Researcher: The target is a phosphopantetheine binding protein from Burkholderia.

Target sequence: MSQPVSEPTRVLDPASAHSASIELWLIERIACYLQRAPHEIRPDTPLDEIGLDSVYALTLCGEIEEVLHLTVEPTIAWDYPTVAEIARELDARLAQRSAQGEAHAQ

Starting minibinder: DLNLSEAQIRKLVSDFIKNIQPLLDEDRKYKALYAAAEGKSEELAAKIKSVRDQQKAVVDAFWSIRYQMPPAKQQRVFDLILEFIAQ

This is the structural model for those sequences.
Amino acid sequence: MSQPVSEPTRVLDPASAHSASIELWLIERIACYLQRAPHEIRPDTPLDEIGLDSVYALTLCGEIEEVLHLTVEPTIAWDYPTVAEIARELDARLAQRSAQGEAHAQ
Amino acid sequence: DLNLSEAQIRKLVSDFIKNIQPLLDEDRKYKALYAAAEGKSEELAAKIKSVRDQQKAVVDAFWSIRYQMPPAKQQRVFDLILEFIAQ
């Protein structure tokens, strides 16, 4: 007895992205990379303790670029070693980009 | 733009994997030894830091080359890396 494959994990909308939605998206992507259930990826657990190596971190950087249109350093998980820390930093960078865009429009 | 052929892109990715894989293996080894020493070995902590610094250098150099390519080729490099991690 088989069921059809579930819908893909949540698609992150960069226009409405914020720390909590970014966290959920990161957890889904990292769980996919590591072939684990999403609940095994806690937001406050250091990612290297759950097996995220530098190659996986590099692929995460590439996905962030594609989805959020935000260039980040490929080693971001070394300075921000948890999902919560990465999400807060990405949220902050997105907010800064919007503020700079508003200043230019004025 | 660095407009590499498909063969050149495959070699670029293959060379990156050859360079990074020993560092991933050393990282795994030293972290296991460090945990077995209950985090009390300054020598093992220094080895982990050294391996991490080498990984950073390899990753930064590789990603810098990727950004010089046209977007379609940047995507091709990323797709090849995804194939590697799926194994």
């Amino acid at each position: 007895m088989s069921q059809p494959v579930s819908e893909p994990t949540r698609v992150l909308d960069p226009a409405s992205a914020h720390s909590a939605s970014i966290e959920l998206w990161l957890i889904e992507r990292i769980a996919c990379y590591l072939q684990r259930a999403p609940h095994e990826i806690r937001p406050d657990t250091p990612l290297d303790e759950i097996g995220l190596d530098s190659v996986y971190a590099l692929t995460l950087c590439g996905e962030i670029e594609e989805v959020l249109h935000l260039t980040v350093e490929p080693t971001i998980a070394w300075d921000y070693p948890t999902v919560a820390e990465i999400a807060r930093e990405l949220d902050a960078r997105l907010a800064q980009r919007s503020a700079q865009g508003e200043a230019h429009a004025q | 733009d660095l407009n590499l052929s498909e063969a050149q892109i495959r070699k670029l990715v293959s060379d990156f994997i050859k360079n990074i894989q020993p560092l991933l293996d050393e990282d795994r080894k030293y972290k296991a030894l460090y945990a077995a020493a209950e985090g009390k070995s300054e020598e093992l902590a220094a080895k982990i830091k050294s391996v991490r610094d080498q990984q950073k250098a390899v990753v930064d150099a590789f990603w810098s080359i990727r950004y010089q390519m046209p977007p379609a080729k940047q995507q091709r490099v990323f797709d090849l890396i995804l194939e590697f991690i799926a194994q």

All structures and outcomes here are computed predictions, not measurements.

What does Trp63Ile do in the binder's second helix?

Modeller: It makes a far poorer predicted binder. Trp63 rests against target Leu58, Cys61 and Pro74, and with isoleucine the binder has no reliable placement. The smaller side chain probably cannot span that hydrophobic patch.

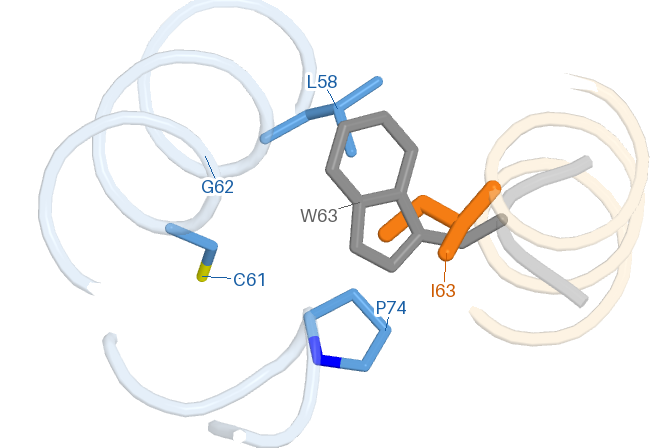
Trp63Ile, with the old side chain gray, the new one orange, and target Leu58, Cys61 and Pro74 blue. These views use one predicted model apiece and draw its polar contacts as dashes; the text goes by what most predictions agree on, which may be fewer bonds.

Researcher: And Ile85Phe, in the third helix?

Modeller: This candidate is predicted to bind far worse. Ile85 fits against target Tyr56 and Thr59. A rigid ring may be too bulky there, though its position is uncertain.

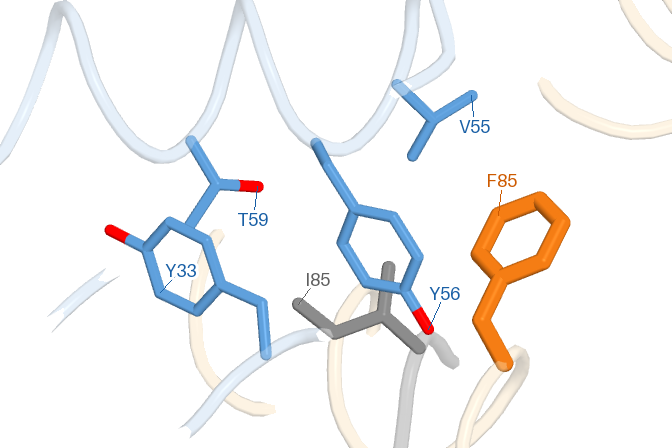
Ile85Phe beside target Val55, Tyr56 and Thr59.

Researcher: What about Tyr67Phe, in the second helix?

Modeller: It is a poorer predicted binder. Tyr67 lies against target Glu65 and hydrogen-bonds to it. The new contacts are unclear, but losing the hydroxyl plausibly costs that bond.

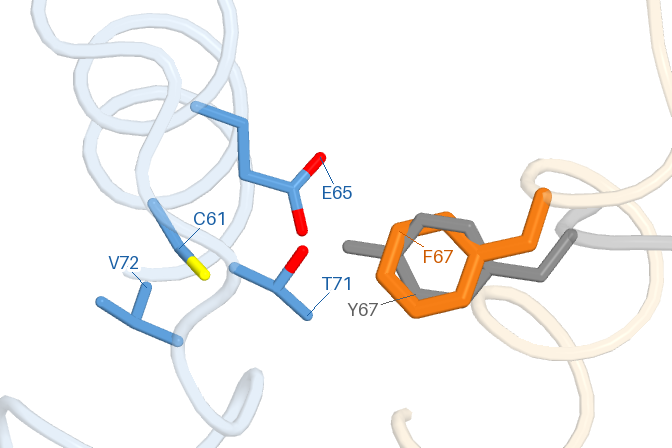
Tyr67Phe near target Glu65 and Thr71.

Researcher: Suppose that helix takes Lys56Tyr/Arg66His/Tyr67Arg.

Modeller: Then it is predicted to bind much worse, with no dependable arrangement. Originally, binder Lys56 touches target Trp78, while binder Arg66 and Tyr67 hold target Glu65 through a salt bridge and a hydrogen bond. Disturbing that pair may contribute.

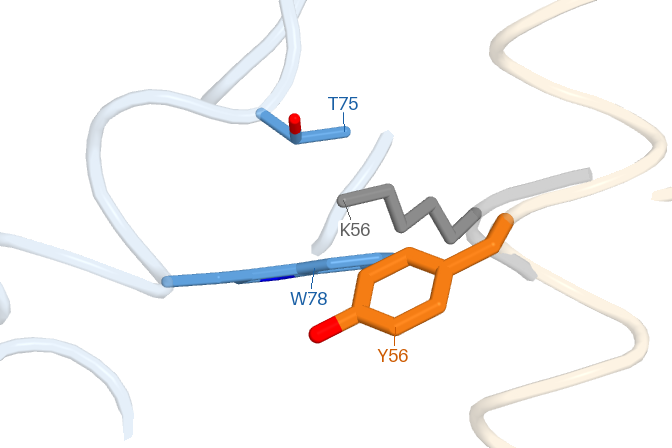
Lys56Tyr, laid onto the earlier design's pose, with target Thr75 and Trp78.

Researcher: How does Leu24Phe/Phe78Ala/Leu82His fare, across the first and third helices?

Modeller: A far poorer predicted binder results. Leu24 normally meets target Asp53, Leu82 meets target Thr59, and Phe78 covers target Thr59, Gly62, Glu63 and Glu66. Alanine cannot cover as much, but the complex is too uncertain to blame one replacement.

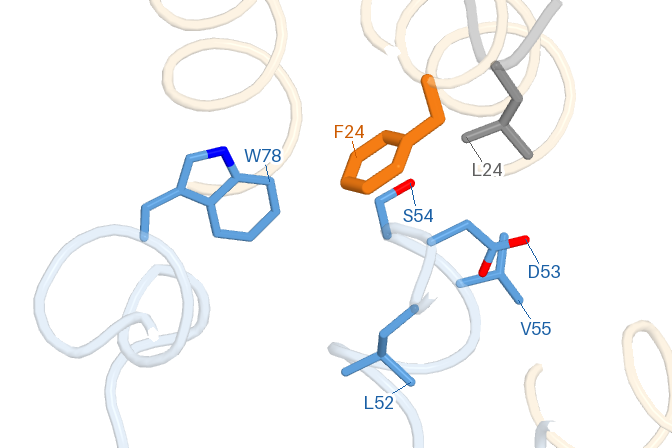
Leu24Phe beside target Asp53, Ser54 and Val55.

Researcher: And Val59Arg/Phe62Leu/Phe84Tyr, in the second and third helices?

Modeller: That combination is predicted to bind worse. The original side chains make hydrophobic contacts with target Pro74, Leu58 and Val55, respectively. Added charge or altered shape may suit those surfaces poorly, although no trustworthy geometry emerges.

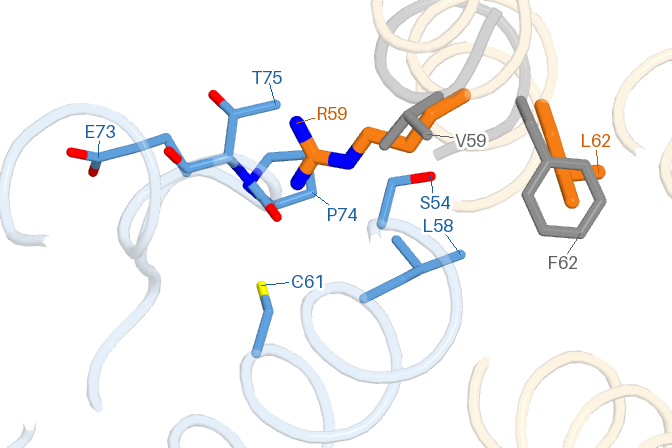
Val59Arg/Phe62Leu, overlaid on the earlier design's pose, with target Leu58 and Pro74.

Researcher: What of Lys56Val/Trp63Phe/Leu82Thr, in the same helices?

Modeller: It is a much poorer predicted binder and cannot be placed with confidence. All three side chains shrink, which could thin the packing on target Trp78, the target's Leu58 patch and target Thr59.

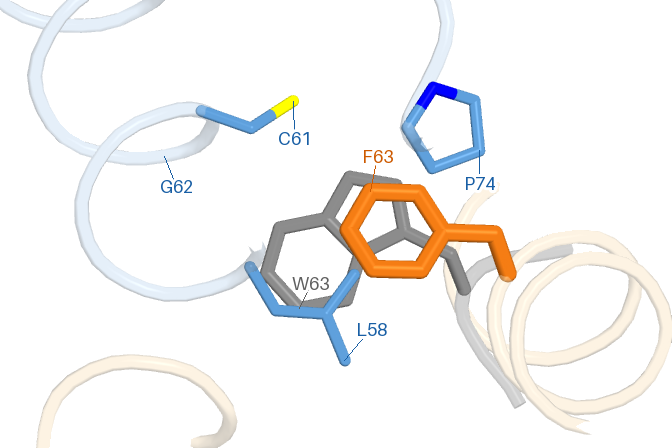
Trp63Phe with target Leu58, Cys61 and Pro74.

Researcher: How about Val59Gln/Arg66Gln/Ile85Leu?

Modeller: This one is predicted to bind far worse. It removes the charge that pairs with target Glu65 and alters side chains touching target Pro74, Tyr56 and Thr59. The new contacts are unresolved, and any of these replacements could matter.

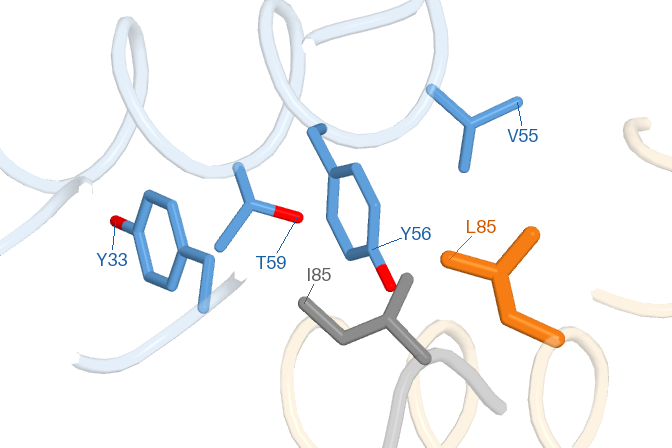
Ile85Leu near target Val55, Tyr56 and Thr59.

Researcher: What does Val59Asn do alone?

Modeller: It gives a far poorer predicted binder, with no settled pose. Valine offers target Pro74 a nonpolar surface, and a polar amide of similar size is probably a poor partner for that ring.

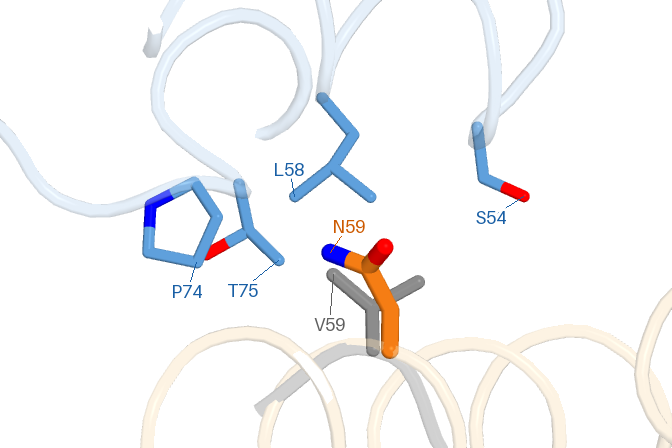
Val59Asn, superimposed on the earlier design's pose, with target Leu58 and Pro74.

Researcher: And Trp63His?

Modeller: The candidate is predicted to bind much worse. Its placement is doubtful, but histidine's smaller, more polar ring seems unable to replace tryptophan across target Leu58, Cys61 and Pro74.

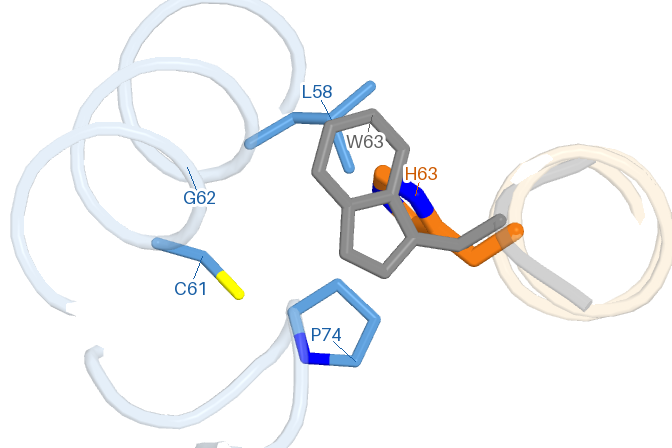
Trp63His, laid onto the earlier design's pose, with target Leu58, Cys61 and Pro74.

Researcher: What about Trp63Phe by itself?

Modeller: That too is a far poorer predicted binder, without a convincing fit, so this replacement could account for the earlier triple containing it. With isoleucine, histidine and phenylalanine all falling short, the patch appears to need tryptophan's breadth, beyond simply a hydrophobic or aromatic group.

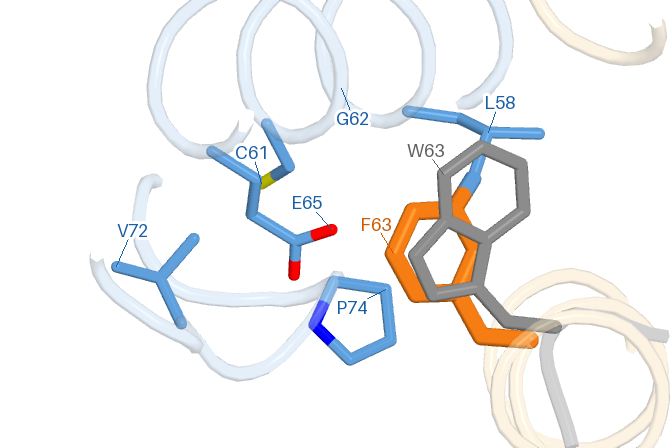
Trp63Phe among target Leu58, Cys61, Val72 and Pro74.

Researcher: How does Arg52Trp/Val59Ile/Ile81Met do, in the second and third helices?

Modeller: It is predicted to bind worse. Binder Arg52 leans on target Trp78 and hydrogen-bonds to its backbone, Val59 meets target Pro74, and Ile81 only grazes target Val55 and Thr59. Losing the arginine's bond may hurt, but the new arrangement is too uncertain to tell.

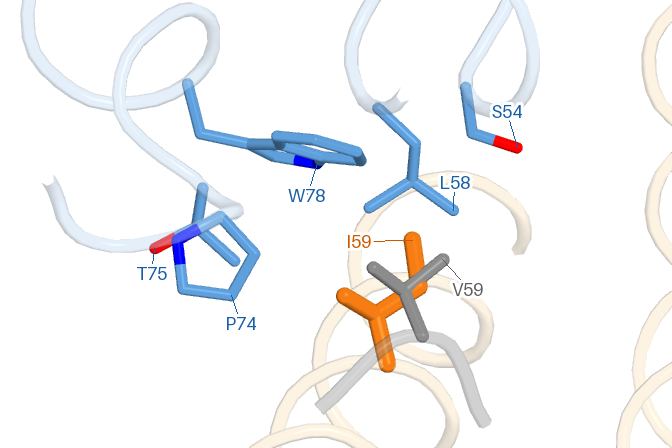
Val59Ile beside target Leu58, Pro74 and Trp78.

Researcher: And Gln55Leu/Gln75Val/Ile85Thr, also in those helices?

Modeller: It is a poorer predicted binder, so the starting design remains the template. The glutamines hydrogen-bond to target Ser54 and Glu66, which leucine and valine side chains cannot do, and threonine offers target Tyr56 less nonpolar surface. Without a reliable structure, each is only a possible cause.

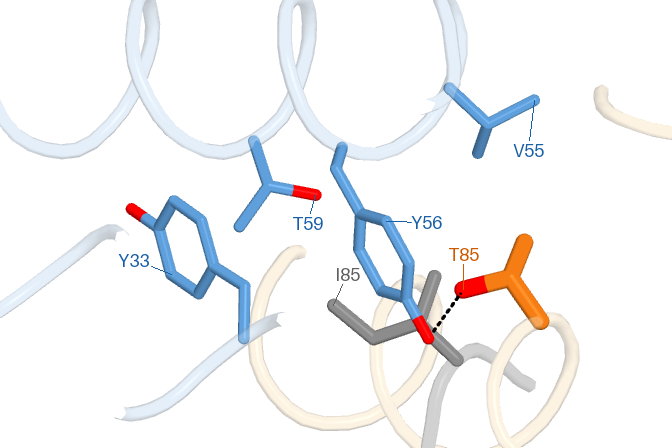
Ile85Thr with target Val55, Tyr56 and Thr59.

Researcher: What happens with Asp60Arg, in the second helix?

Modeller: The candidate is predicted to bind far better and becomes the template. Aspartate hardly reaches target Pro74 and Thr75, whereas arginine lies against that threonine. Binder Arg52 also gains a salt bridge to target Asp48. Longer reach probably helps, as may trading negative for positive charge opposite an acidic target.

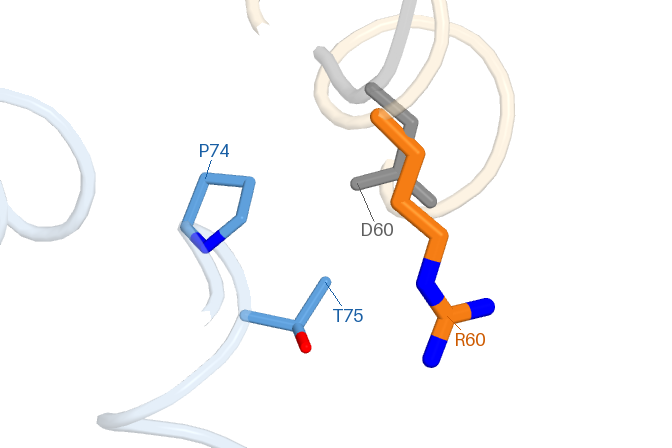
Asp60Arg beside target Pro74 and Thr75.

Researcher: And Ile81Tyr, in that template's third helix?

Modeller: It is a better predicted binder and is carried forward. Where isoleucine only brushes the surface, tyrosine contacts target Val55, Leu58 and Thr59, hydrogen-bonding to the valine's backbone and to the threonine's backbone and side chain. Filling this space apparently outweighs some costs: binder Phe78 loses target Thr59, binder Ile85 loses target Tyr56, and binder Asp79 nears the like-charged target Glu66. Binder Trp63 also picks up target Gly62.

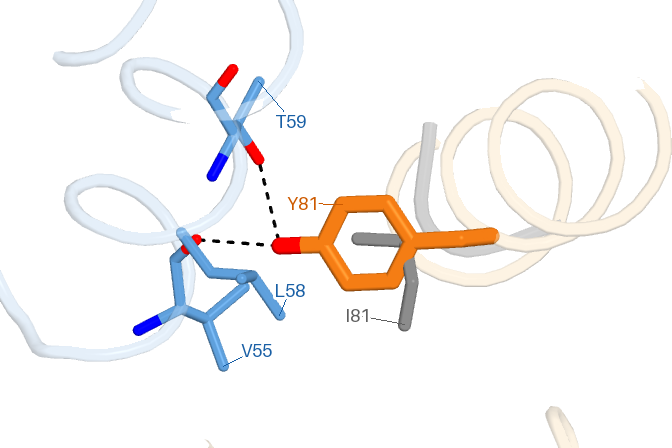
Ile81Tyr with target Val55, Leu58 and Thr59.

Researcher: What does Tyr81Leu then do?

Modeller: It is predicted to bind about equally well, and the template keeps tyrosine. Leucine lacks the hydrogen bonds but still touches target Leu58. Binder Ile85 regains target Tyr56, while binder Trp63 loses target Gly62. Reaching the target's leucine may therefore matter more than those bonds.

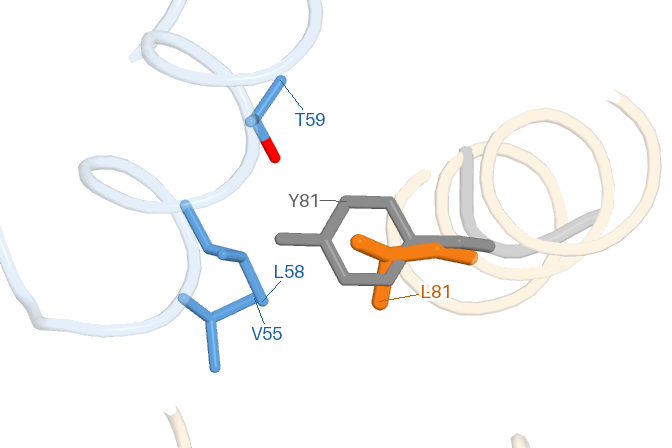
Tyr81Leu against target Val55, Leu58 and Thr59.

Researcher: What about Asp1Ser/Leu24Asp/Leu82Arg, in the N-terminal loop, first helix and third helix?

Modeller: Together they make a better predicted binder, and all are kept. Position 1 has no steady target contact either way. Leu24 rests on target Asp53 and Val55, whereas aspartate hydrogen-bonds to the backbone and side chain of target Ser54, despite sitting near the negative target Asp53. Leu82, by now just skimming target Thr59, gives way to an arginine that forms a salt bridge with target Glu66.

Elsewhere, binder Ile20 shifts from target Val55 to Ser54, binder Gln55 trades packing on target Ser54 for a hydrogen bond to target Trp78, and binder Lys56 pairs with target Asp79. Binder Tyr81 loses its bond to target Thr59's backbone. The new polar contacts plausibly explain the gain, but no single replacement can be credited.

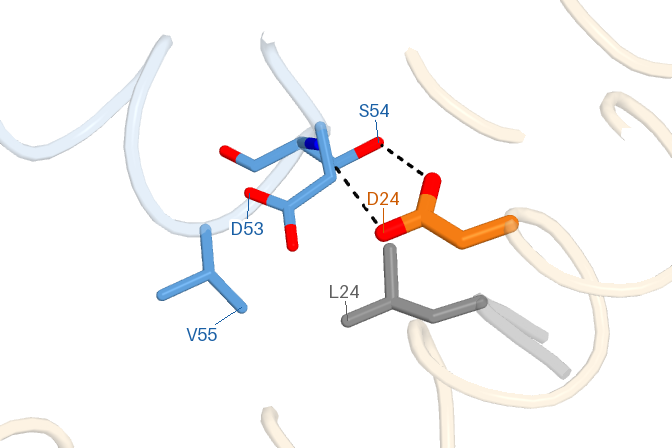
Leu24Asp beside target Asp53, Ser54 and Val55.

Researcher: Which design is best overall?

Modeller: The one carrying Asp1Ser/Leu24Asp/Asp60Arg/Ile81Tyr/Leu82Arg. It is predicted to bind far better than the start, with a confidently modelled interface.

Its sequence: SLNLSEAQIRKLVSDFIKNIQPLDDEDRKYKALYAAAEGKSEELAAKIKSVRDQQKAVVRAFWSIRYQMPPAKQQRVFDLYREFIAQ

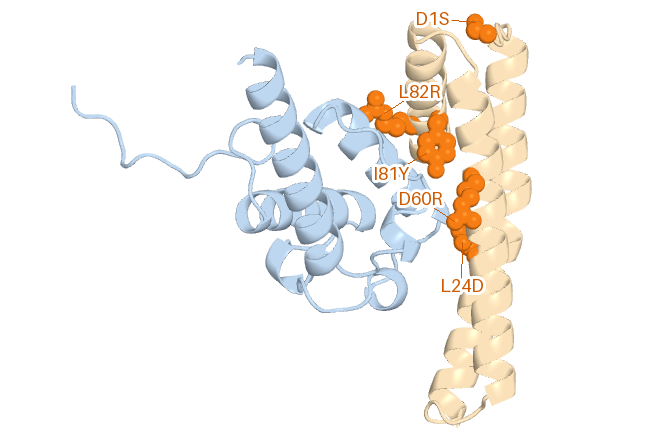
The final complex, with the target pale blue, the binder pale orange and side chains differing from the start as orange spheres.

Researcher: So what does this target want from a binder?

Modeller: The predictions favor a hydrophobic center ringed by polar partners. On the binder, that means tryptophan at 63, with Phe16, Phe62 and tyrosine or leucine at 81 joining it around target Leu58. Small, nonpolar Val59 meets target Pro74, Ile85 meets target Val55 and Tyr56, and broad Phe78 lies along the target's helix.

Around that center, they favor arginine at binder position 60, reaching target Thr75, and partners for the target's acids: Lys31 and Arg52 for target Asp48, Lys56 for target Asp79, Arg66 and Tyr67 for target Glu65, and Gln75 and Arg82 for target Glu66. Binder Asp24 and Gln55 hydrogen-bond to target Ser54. Of these outer positions, only 60 and 67 have support from single replacements.

The predictions argue against shrinking the binder's Trp63, putting a polar side chain at 59 or phenylalanine at 85, and removing the hydroxyl of Tyr67.